# Fitting a nanobody to the helices of a Paraburkholderia zinc-finger protein

The site on this zinc-finger domain-containing protein from Paraburkholderia is largely helical, with leucine, methionine and tryptophan lying close to acidic and basic side chains. A binder has to cover the nonpolar surface without stranding charges away from water. All structures and outcomes here come from computation, and no affinity is measured.

Target sequence: MSDLHRQDRIDELVQKLSAMLTVTCGECGEPFRRMSDNIQDNYMWACADMARKLQDLILGTSKANRTTAENDHA

Starting nanobody: QVQLQESGGGLVQAGGSLRLSCAASGSISSILILGWYRQAPGKLRELVAAIMRGGTTRYADSVKGRFTISRDNAKNTVYLQMNSLKAEDTAVYYCNAEGLVALLIYDYWGQGTQVTVSS

Predicted starting complex, target first:
């Protein structure tokens, strides 16, 4: 994947993920919080999957390929 | 910030069962997904099972019907019940905690517990 295509993909994921997370916060999030556990779980899992893809594009690594010795990534 | 402690690994005959436990402690309020990964010698680490706060689960195809993940949110502990074990399940099993804060994923890993399945 070229650098221009990777940057376009990063920009797309940032916009989509930010929009999805906005639905879960504050007063806008009140309908979300009334949904079933299963709906909330699957929604948040989609957000986590999207955040993971974004991180992999930025860092060039995947969760499955990381060493197991590191517990502090901040 | 987050510590994960696995237990329950060991040596077991094919067809047997084991139950793994992983207790999470520390700054756990942002943790969204708890799960188990495994790594056999010479292979990449792979997802085994994962569970969300509300109890929704995912499983690798290779373990569906044989393994069950569960969590106790009051104890911040995740369990993996492994039944009908096969030689192919031999690996180091790692507990994983995944947090999402803003747009950032944070991963925390346990030290691993060996599971060895003999024929």
């Amino acid at each position: 994947m070229s650098d221009l295509h990777r940057q376009d993909r990063i920009d797309e994921l940032v916009q989509k993920l930010s929009a999805m997370l906005t639905v879960t916060c504050g007063e806008c999030g009140e309908p979300f919080r009334r949904m079933s556990d299963n709906i909330q779980d699957n929604y948040m899992w989609a957000c986590a999957d999207m955040a993971r893809k974004l991180q992999d594009l930025i860092l060039g690594t995947s969760k499955a390929n990381r060493t197991t010795a590191e517990n502090d990534h901040a | 910030q987050v510590q994960l402690q696995e237990s329950g690994g060991g040596l077991v005959q094919a067809g047997g069962s084991l139950r793994l436990s992983c207790a999470a402690s520390g700054s756990i309020s942002s943790i969204l997904i708890l799960g188990w990964y495994r790594q056999a010698p010479g292979k990449l680490r792979e997802l085994v099972a994962a569970i969300m706060r509300g109890g929704t689960t995912r499983y690798a195809d290779s373990v569906k019907g044989r393994f069950t993940i569960s969590r106790d949110n009051a104890k911040n502990t995740v369990y993996l019940q492994m039944n009908s074990l096969k030689a192919e399940d031999t690996a180091v099993y790692y507990c994983n905690a995944e947090g999402l804060v803003a747009l950032l994923i944070y991963d925390y890993w346990g030290q691993g517990t060996q599971v060895t399945v003999s024929s």

Numbering is sequential along each chain, with no antibody scheme applied. Target residues are labelled as such, and all others belong to the binder. Each variant is built on and compared with the baseline, the best design so far.

## T56E and A102L

In CDR2, T56 hydrogen-bonds to target N38 and D41 and rests against target W45. In CDR3, A102 only grazes target L21. With T56E and A102L, the binder is predicted to bind far less tightly, and the baseline stays.

No reliable pose emerges. A glutamate beside target D41 would bring like charges together, a plausible cause, though the leucine may contribute.

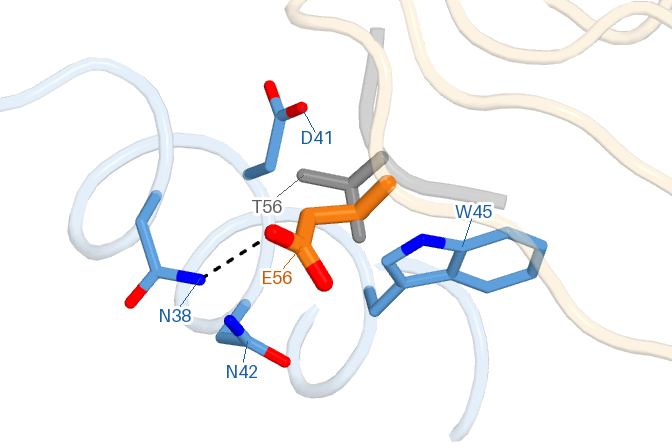
T56E near target N38, D41 and W45, with the old side chain gray, the new one orange and target residues blue. Dashes in these pictures mark polar contacts in a single prediction; the discussion ignores those that don't recur across predictions.

## G55H and L104W

G55 in CDR2 makes a backbone hydrogen bond to target D41, while L104 in CDR3 has no lasting contact. G55H with L104W likely favors complex formation, and this variant becomes the baseline.

H55 keeps the backbone bond, and W104 settles against target Q55, I58 and L59. The broad indole probably covers nonpolar surface that leucine misses, although the two changes are not tested apart.

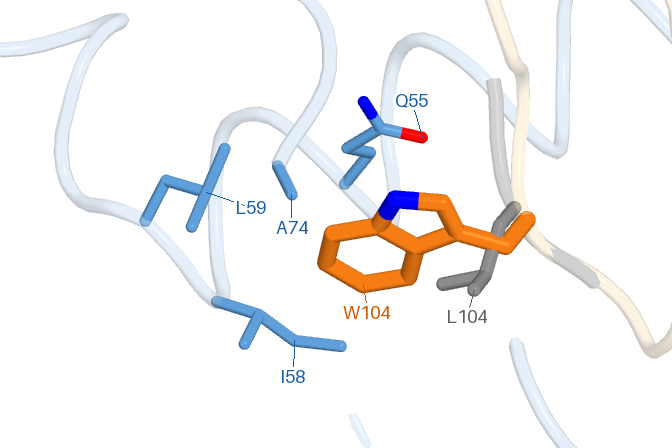
L104W beside target Q55, I58 and L59.

## L103R and Y106R

Both positions are in CDR3, where L103 lies against target L17 and Y106 brushes target H73. Binding is modelled for L103R with Y106R, which hurts it, so neither is kept.

R103 still touches target L17 and adds a hydrogen bond to target S18, while R106 finds no steady partner. That bond may not repay the cost of placing a charge in nonpolar surroundings.

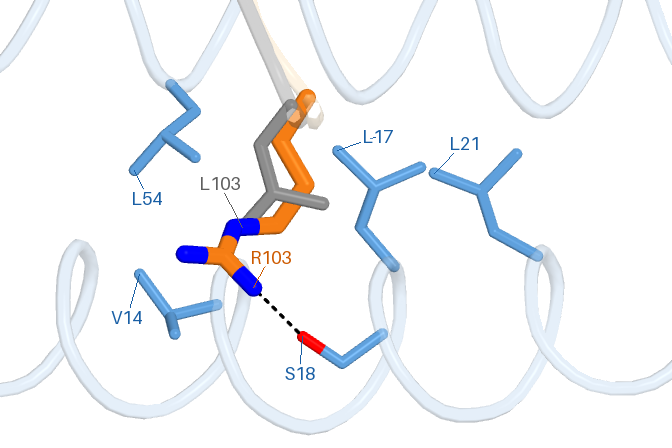
L103R among target V14, L17, S18 and L21.

## T57I and I105F

T57 in CDR2 skims target W45. I105 in CDR3 sits against target A48, A51 and R52, with its backbone bonded to target Q55. With T57I and I105F, the modelled complex seems more loosely bound, and the baseline stands.

I57 makes no stable contact, and F105 trades packing on target A48 for target Q55. The pose moves, breaking the salt bridges from R58 to target D49 and from D107 to target R52. The ring may be too bulky for this spot.

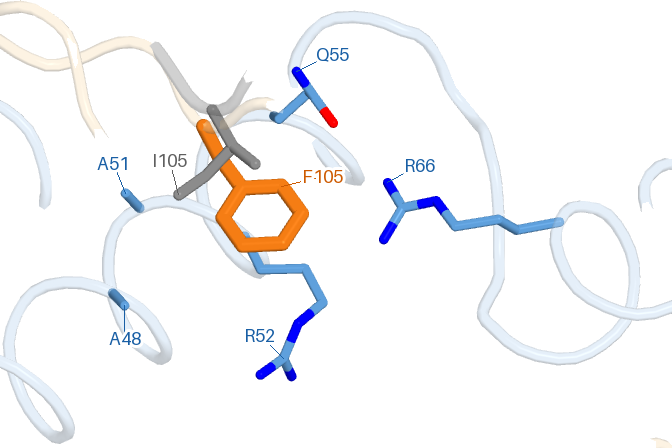
I105F beside target A48, A51, R52 and Q55.

## L32R and G54T

L32 in CDR1 leans on target M44, and G54 in CDR2 bonds through its backbone to target D41. L32R with G54T is predicted to render the binder far less potent at binding, and both are dropped.

The variant has no dependable pose to inspect. Arginine may suit the methionine surface poorly, or threonine may strain a turn that glycine accommodates.

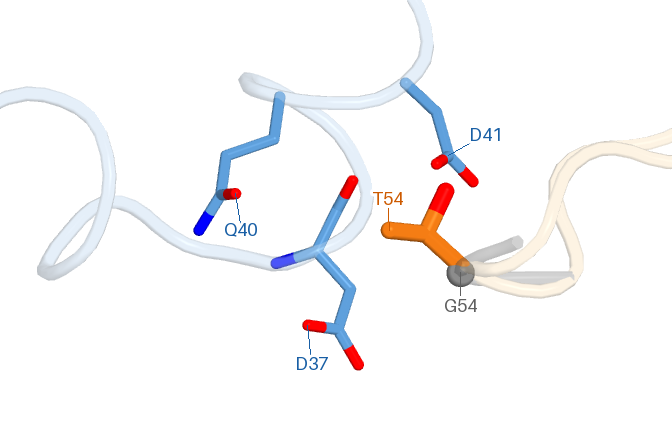
G54T, laid onto the baseline pose, near target D37, Q40 and D41.

## I33R and L103F

I33 in CDR1 contacts target W45, and L103 contacts target L17. With I33R and L103F, the binder appears in the prediction to bind less tightly, so the baseline is unchanged.

R33 stays on target W45, and F103 spreads over target L17, S18 and L21. However, the binder shifts, L100 leaves target L21, and R58 loses its bridge to target D49. Either larger side chain could be displacing its neighbours.

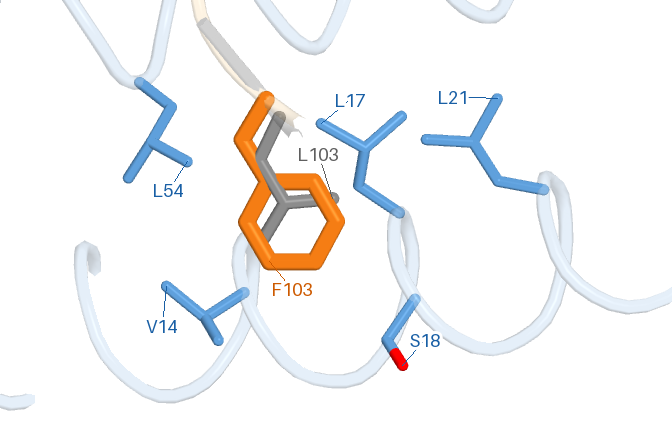
L103F near target L17, S18 and L21.

## L100F and I105L

In CDR3, L100 touches target L21, while I105 lies on target A48, A51 and R52. L100F with I105L likely favors complex formation, and both enter the baseline.

F100 nestles among target L17, L21, M44, C47, A48 and A51, whereas L105 repeats the isoleucine's contacts. The ring seems to fill a nonpolar pocket between helices, which would explain the gain, though the pair is judged together. The improvement comes even though D107 loses its bridge to target R52.

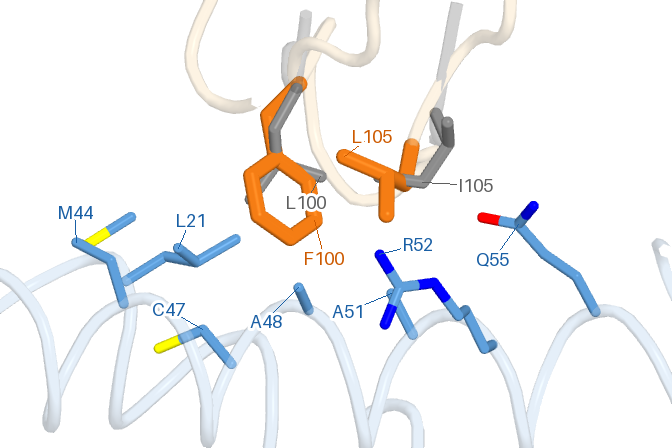
L100F and I105L with target L21, M44, C47, A48, A51 and R52.

## T56S and F100L

T56 now hydrogen-bonds to target D41 and W45, and F100 occupies the pocket. Binding is computed for T56S with F100L, which weakens it, and the baseline holds.

S56 preserves the threonine's contacts, but L100 reaches only target L21. An underfilled pocket is the likelier explanation.

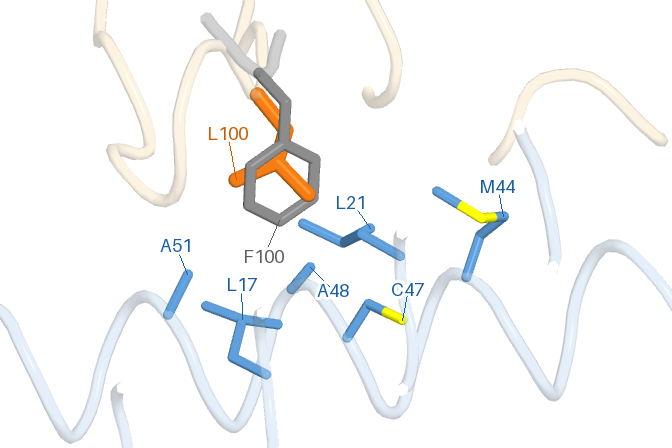
F100L among target L17, L21, M44, C47, A48 and A51.

## A102Y and L103M

A102 sits at the fringe of target L21, and L103 rests on target L17 and S18. With A102Y and L103M, the predicted complex seems about as tightly bound, and neither is carried forward.

Y102 makes as little contact as alanine, while M103 keeps the leucine's partners and adds target V14. A flexible nonpolar chain appears to be an adequate substitute at 103.

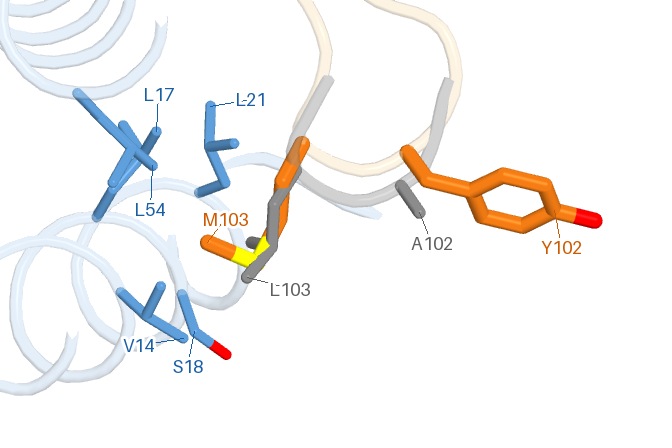
A102Y and L103M near target V14, L17, S18 and L21.

## F100G and L103R

F100 and L103 both touch target L17, from the pocket and the adjoining helix surface. F100G with L103R is expected to make the binder far less potent at binding, so the baseline remains.

Neither new residue holds a contact. The pose changes, V101 moves onto target L21, and W104 lets go of target I58. Emptying the pocket while adding a charge beside it probably removes much of CDR3's nonpolar grip.

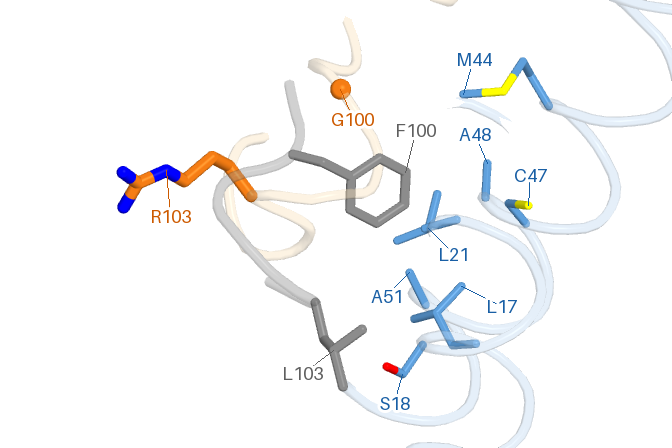
F100G and L103R near target L17, S18, L21 and M44.

## F100I and D107E

F100 spans the pocket, and D107 in CDR3 now forms a salt bridge with target K63. With F100I and D107E, the modelled binder appears to hold the target less tightly, and both are set aside.

I100 touches only target C47 and A48. E107 pairs with target R52 and R66 instead, and framework Y37 loses target K63. The new salt bridges apparently cannot make up for the lost packing.

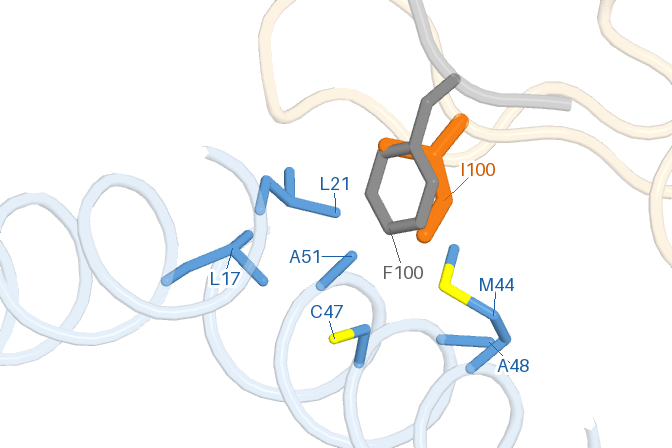
F100I among target L17, L21, M44, C47 and A48.

## F100I and W104F

F100 fills the pocket, while W104 covers target Q55, I58 and L59. F100I with W104F likely disfavors complex formation, leaving the baseline in place.

I100 keeps target C47, A48 and A51 but misses the pocket's leucines and methionine. F104 retains only target I58. Both replacements cover less surface, and either could account for the decline.

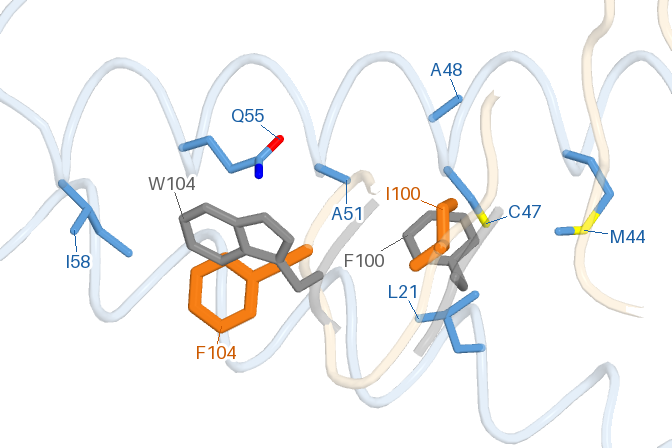
F100I and W104F with target C47, A48, A51, Q55 and I58.

## M52H and F100W

M52 in CDR2 lies across target D41, M44 and W45, and F100 meets target M44 from the pocket. Binding is predicted for M52H with F100W, which hurts it severely, and neither is retained.

No trustworthy pose is found. Tryptophan may overfill the pocket, or polar histidine may be a poor substitute for pliable methionine, and this variant cannot separate the two.

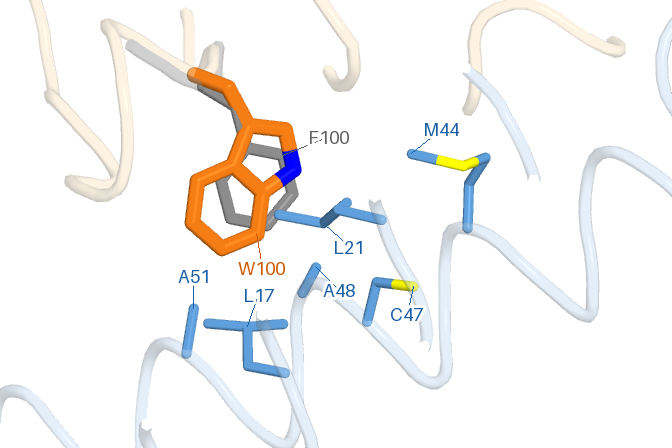
F100W, laid onto the baseline pose, among target L17, L21, M44 and C47.

## F100L and W104L

The ring of F100 sits in the pocket, and that of W104 lies on target Q55, I58 and L59. With F100L and W104L, the computed complex seems more loosely bound, so both rings stay.

L100 again contacts only target L21, and L104 just brushes target Q55. Leucine is hydrophobic but seems too small to cover either surface.

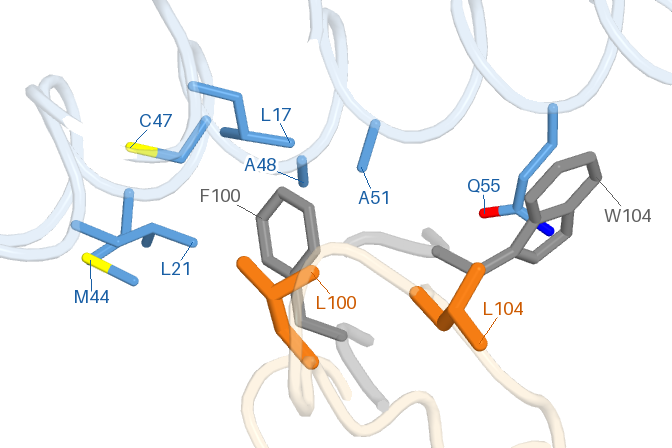
F100L and W104L near target L21, M44, A51 and Q55.

## I33L and I51L

I33 presses on target W45, which I51 in CDR2 only grazes. I33L with I51L is predicted to leave the binder less potent at binding, and the baseline is kept.

L33 still meets target W45, while L51 has no regular contact. R53 gains a salt bridge to target D41, but G54 and H55 lose their backbone bonds to it. Altered side-chain branching may reshape CDR2, exchanging those bonds for a less useful charge pair.

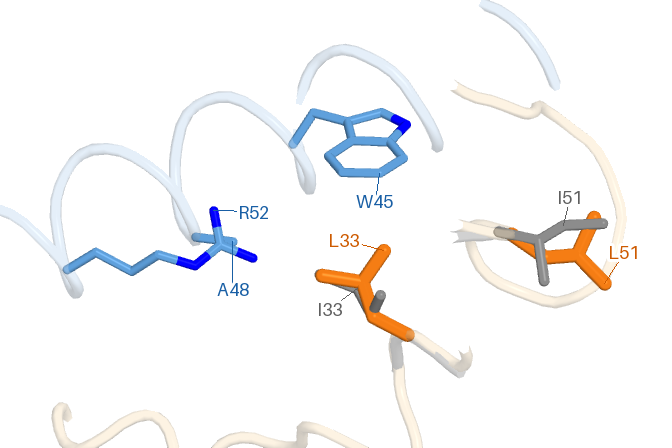
I33L and I51L near target W45, A48 and R52.

## E98Q and G99N

In CDR3, E98 forms salt bridges with target R52 and K63, and G99 has no steady contact. With E98Q and G99N, the binder appears in the model to bind more tightly, and this variant becomes the baseline.

Q98 hydrogen-bonds to target R52, and N99 stays out of contact. Target R52 also gains a backbone bond from L105 and recovers its bridge to D107. A neutral amide may let the loop settle better around that arginine, but the contacts do not show which change is responsible.

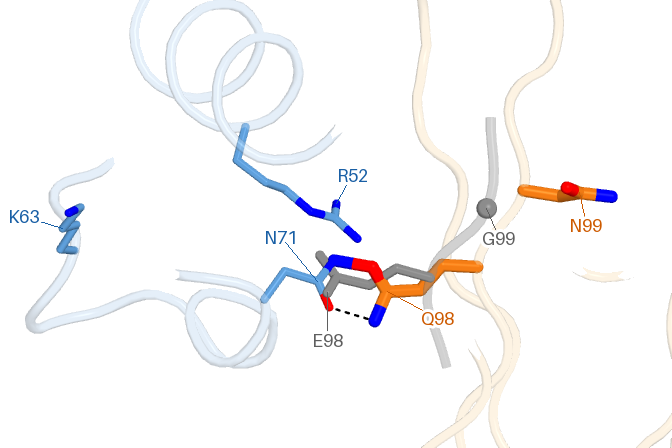
E98Q and G99N near target R52 and K63.

## T56V and Y59V

T56 hydrogen-bonds to target D41 and W45, while Y59 in CDR2 has no consistent partner. T56V with Y59V likely leaves complex formation about unaffected, and the baseline does not change.

V56 gives up the side-chain hydrogen bonds but keeps its backbone bond and packing with target D41. V59 remains out of contact, and A50 comes to rest on target W45. The hydroxyl at 56 therefore looks dispensable.

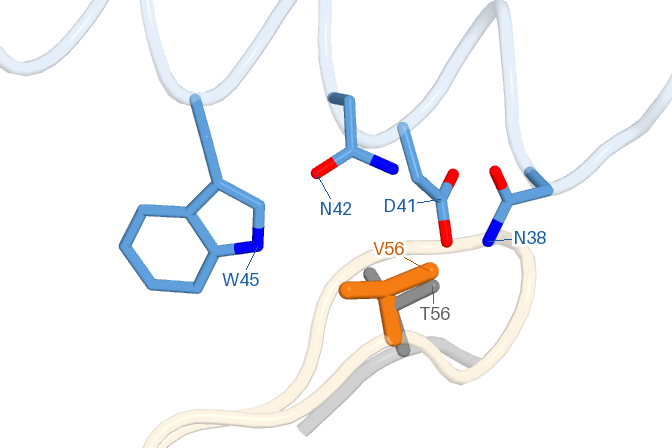
T56V beside target N38, D41 and W45.

## R58G and F100I

R58 in CDR2 lies along target W45 and pairs with target D49, while F100 holds the pocket. Binding is modelled for R58G with F100I, which hurts it, so neither is adopted.

G58 scarcely reaches target W45, and I100 contacts only target C47 and A48. The binder shifts, and I33 slips off target W45. Both the missing salt bridge and the poorer pocket fit probably matter, but their shares are unresolved.

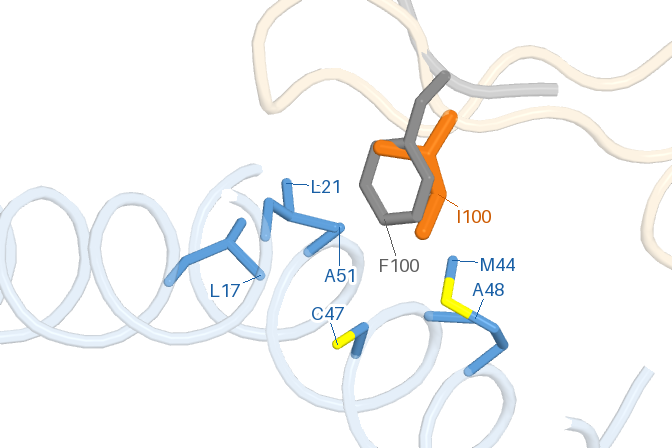
F100I beside target L21, M44, C47 and A48.

## What this target wants from a binder

The best design carries G55H, E98Q, G99N, L100F, L104W and I105L. It is predicted to bind far better than the starting nanobody, with a confidently modelled interface.

Final nanobody: QVQLQESGGGLVQAGGSLRLSCAASGSISSILILGWYRQAPGKLRELVAAIMRGHTTRYADSVKGRFTISRDNAKNTVYLQMNSLKAEDTAVYYCNAQNFVALWLYDYWGQGTQVTVSS

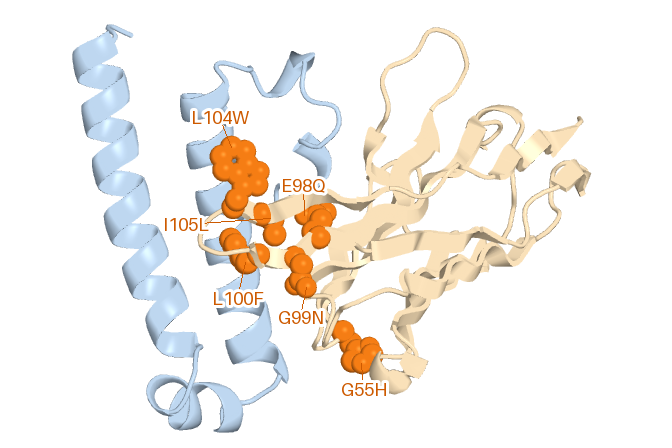
The final complex, with the target pale blue, the binder pale orange and side chains that differ from the start as orange spheres.

The predictions favor a nonpolar CDR3 with well-matched rings. Phenylalanine suits position 100, in the pocket lined by target L17, L21, M44, C47 and A51. Every variant replacing it fares worse, though each also carries another change. Tryptophan suits 104, over target Q55, I58 and L59. Leucine or methionine fits at 103, and leucine at 105. Around target R52, the favored arrangement is a neutral Q98 with an acidic D107.

On the other side of the site, the predictions favor keeping L32, I33 and M52 against target M44 and W45, and R58 paired with target D49. The backbone of positions 54 to 56 should stay bonded to target D41, with a small uncharged side chain at 56.

The predictions argue against smaller side chains at 100 and 104, arginine on the nonpolar patches and an acid beside target D41. Extra bulk at 100, 103 or 105 is also suspect, although paired changes leave the individual causes uncertain.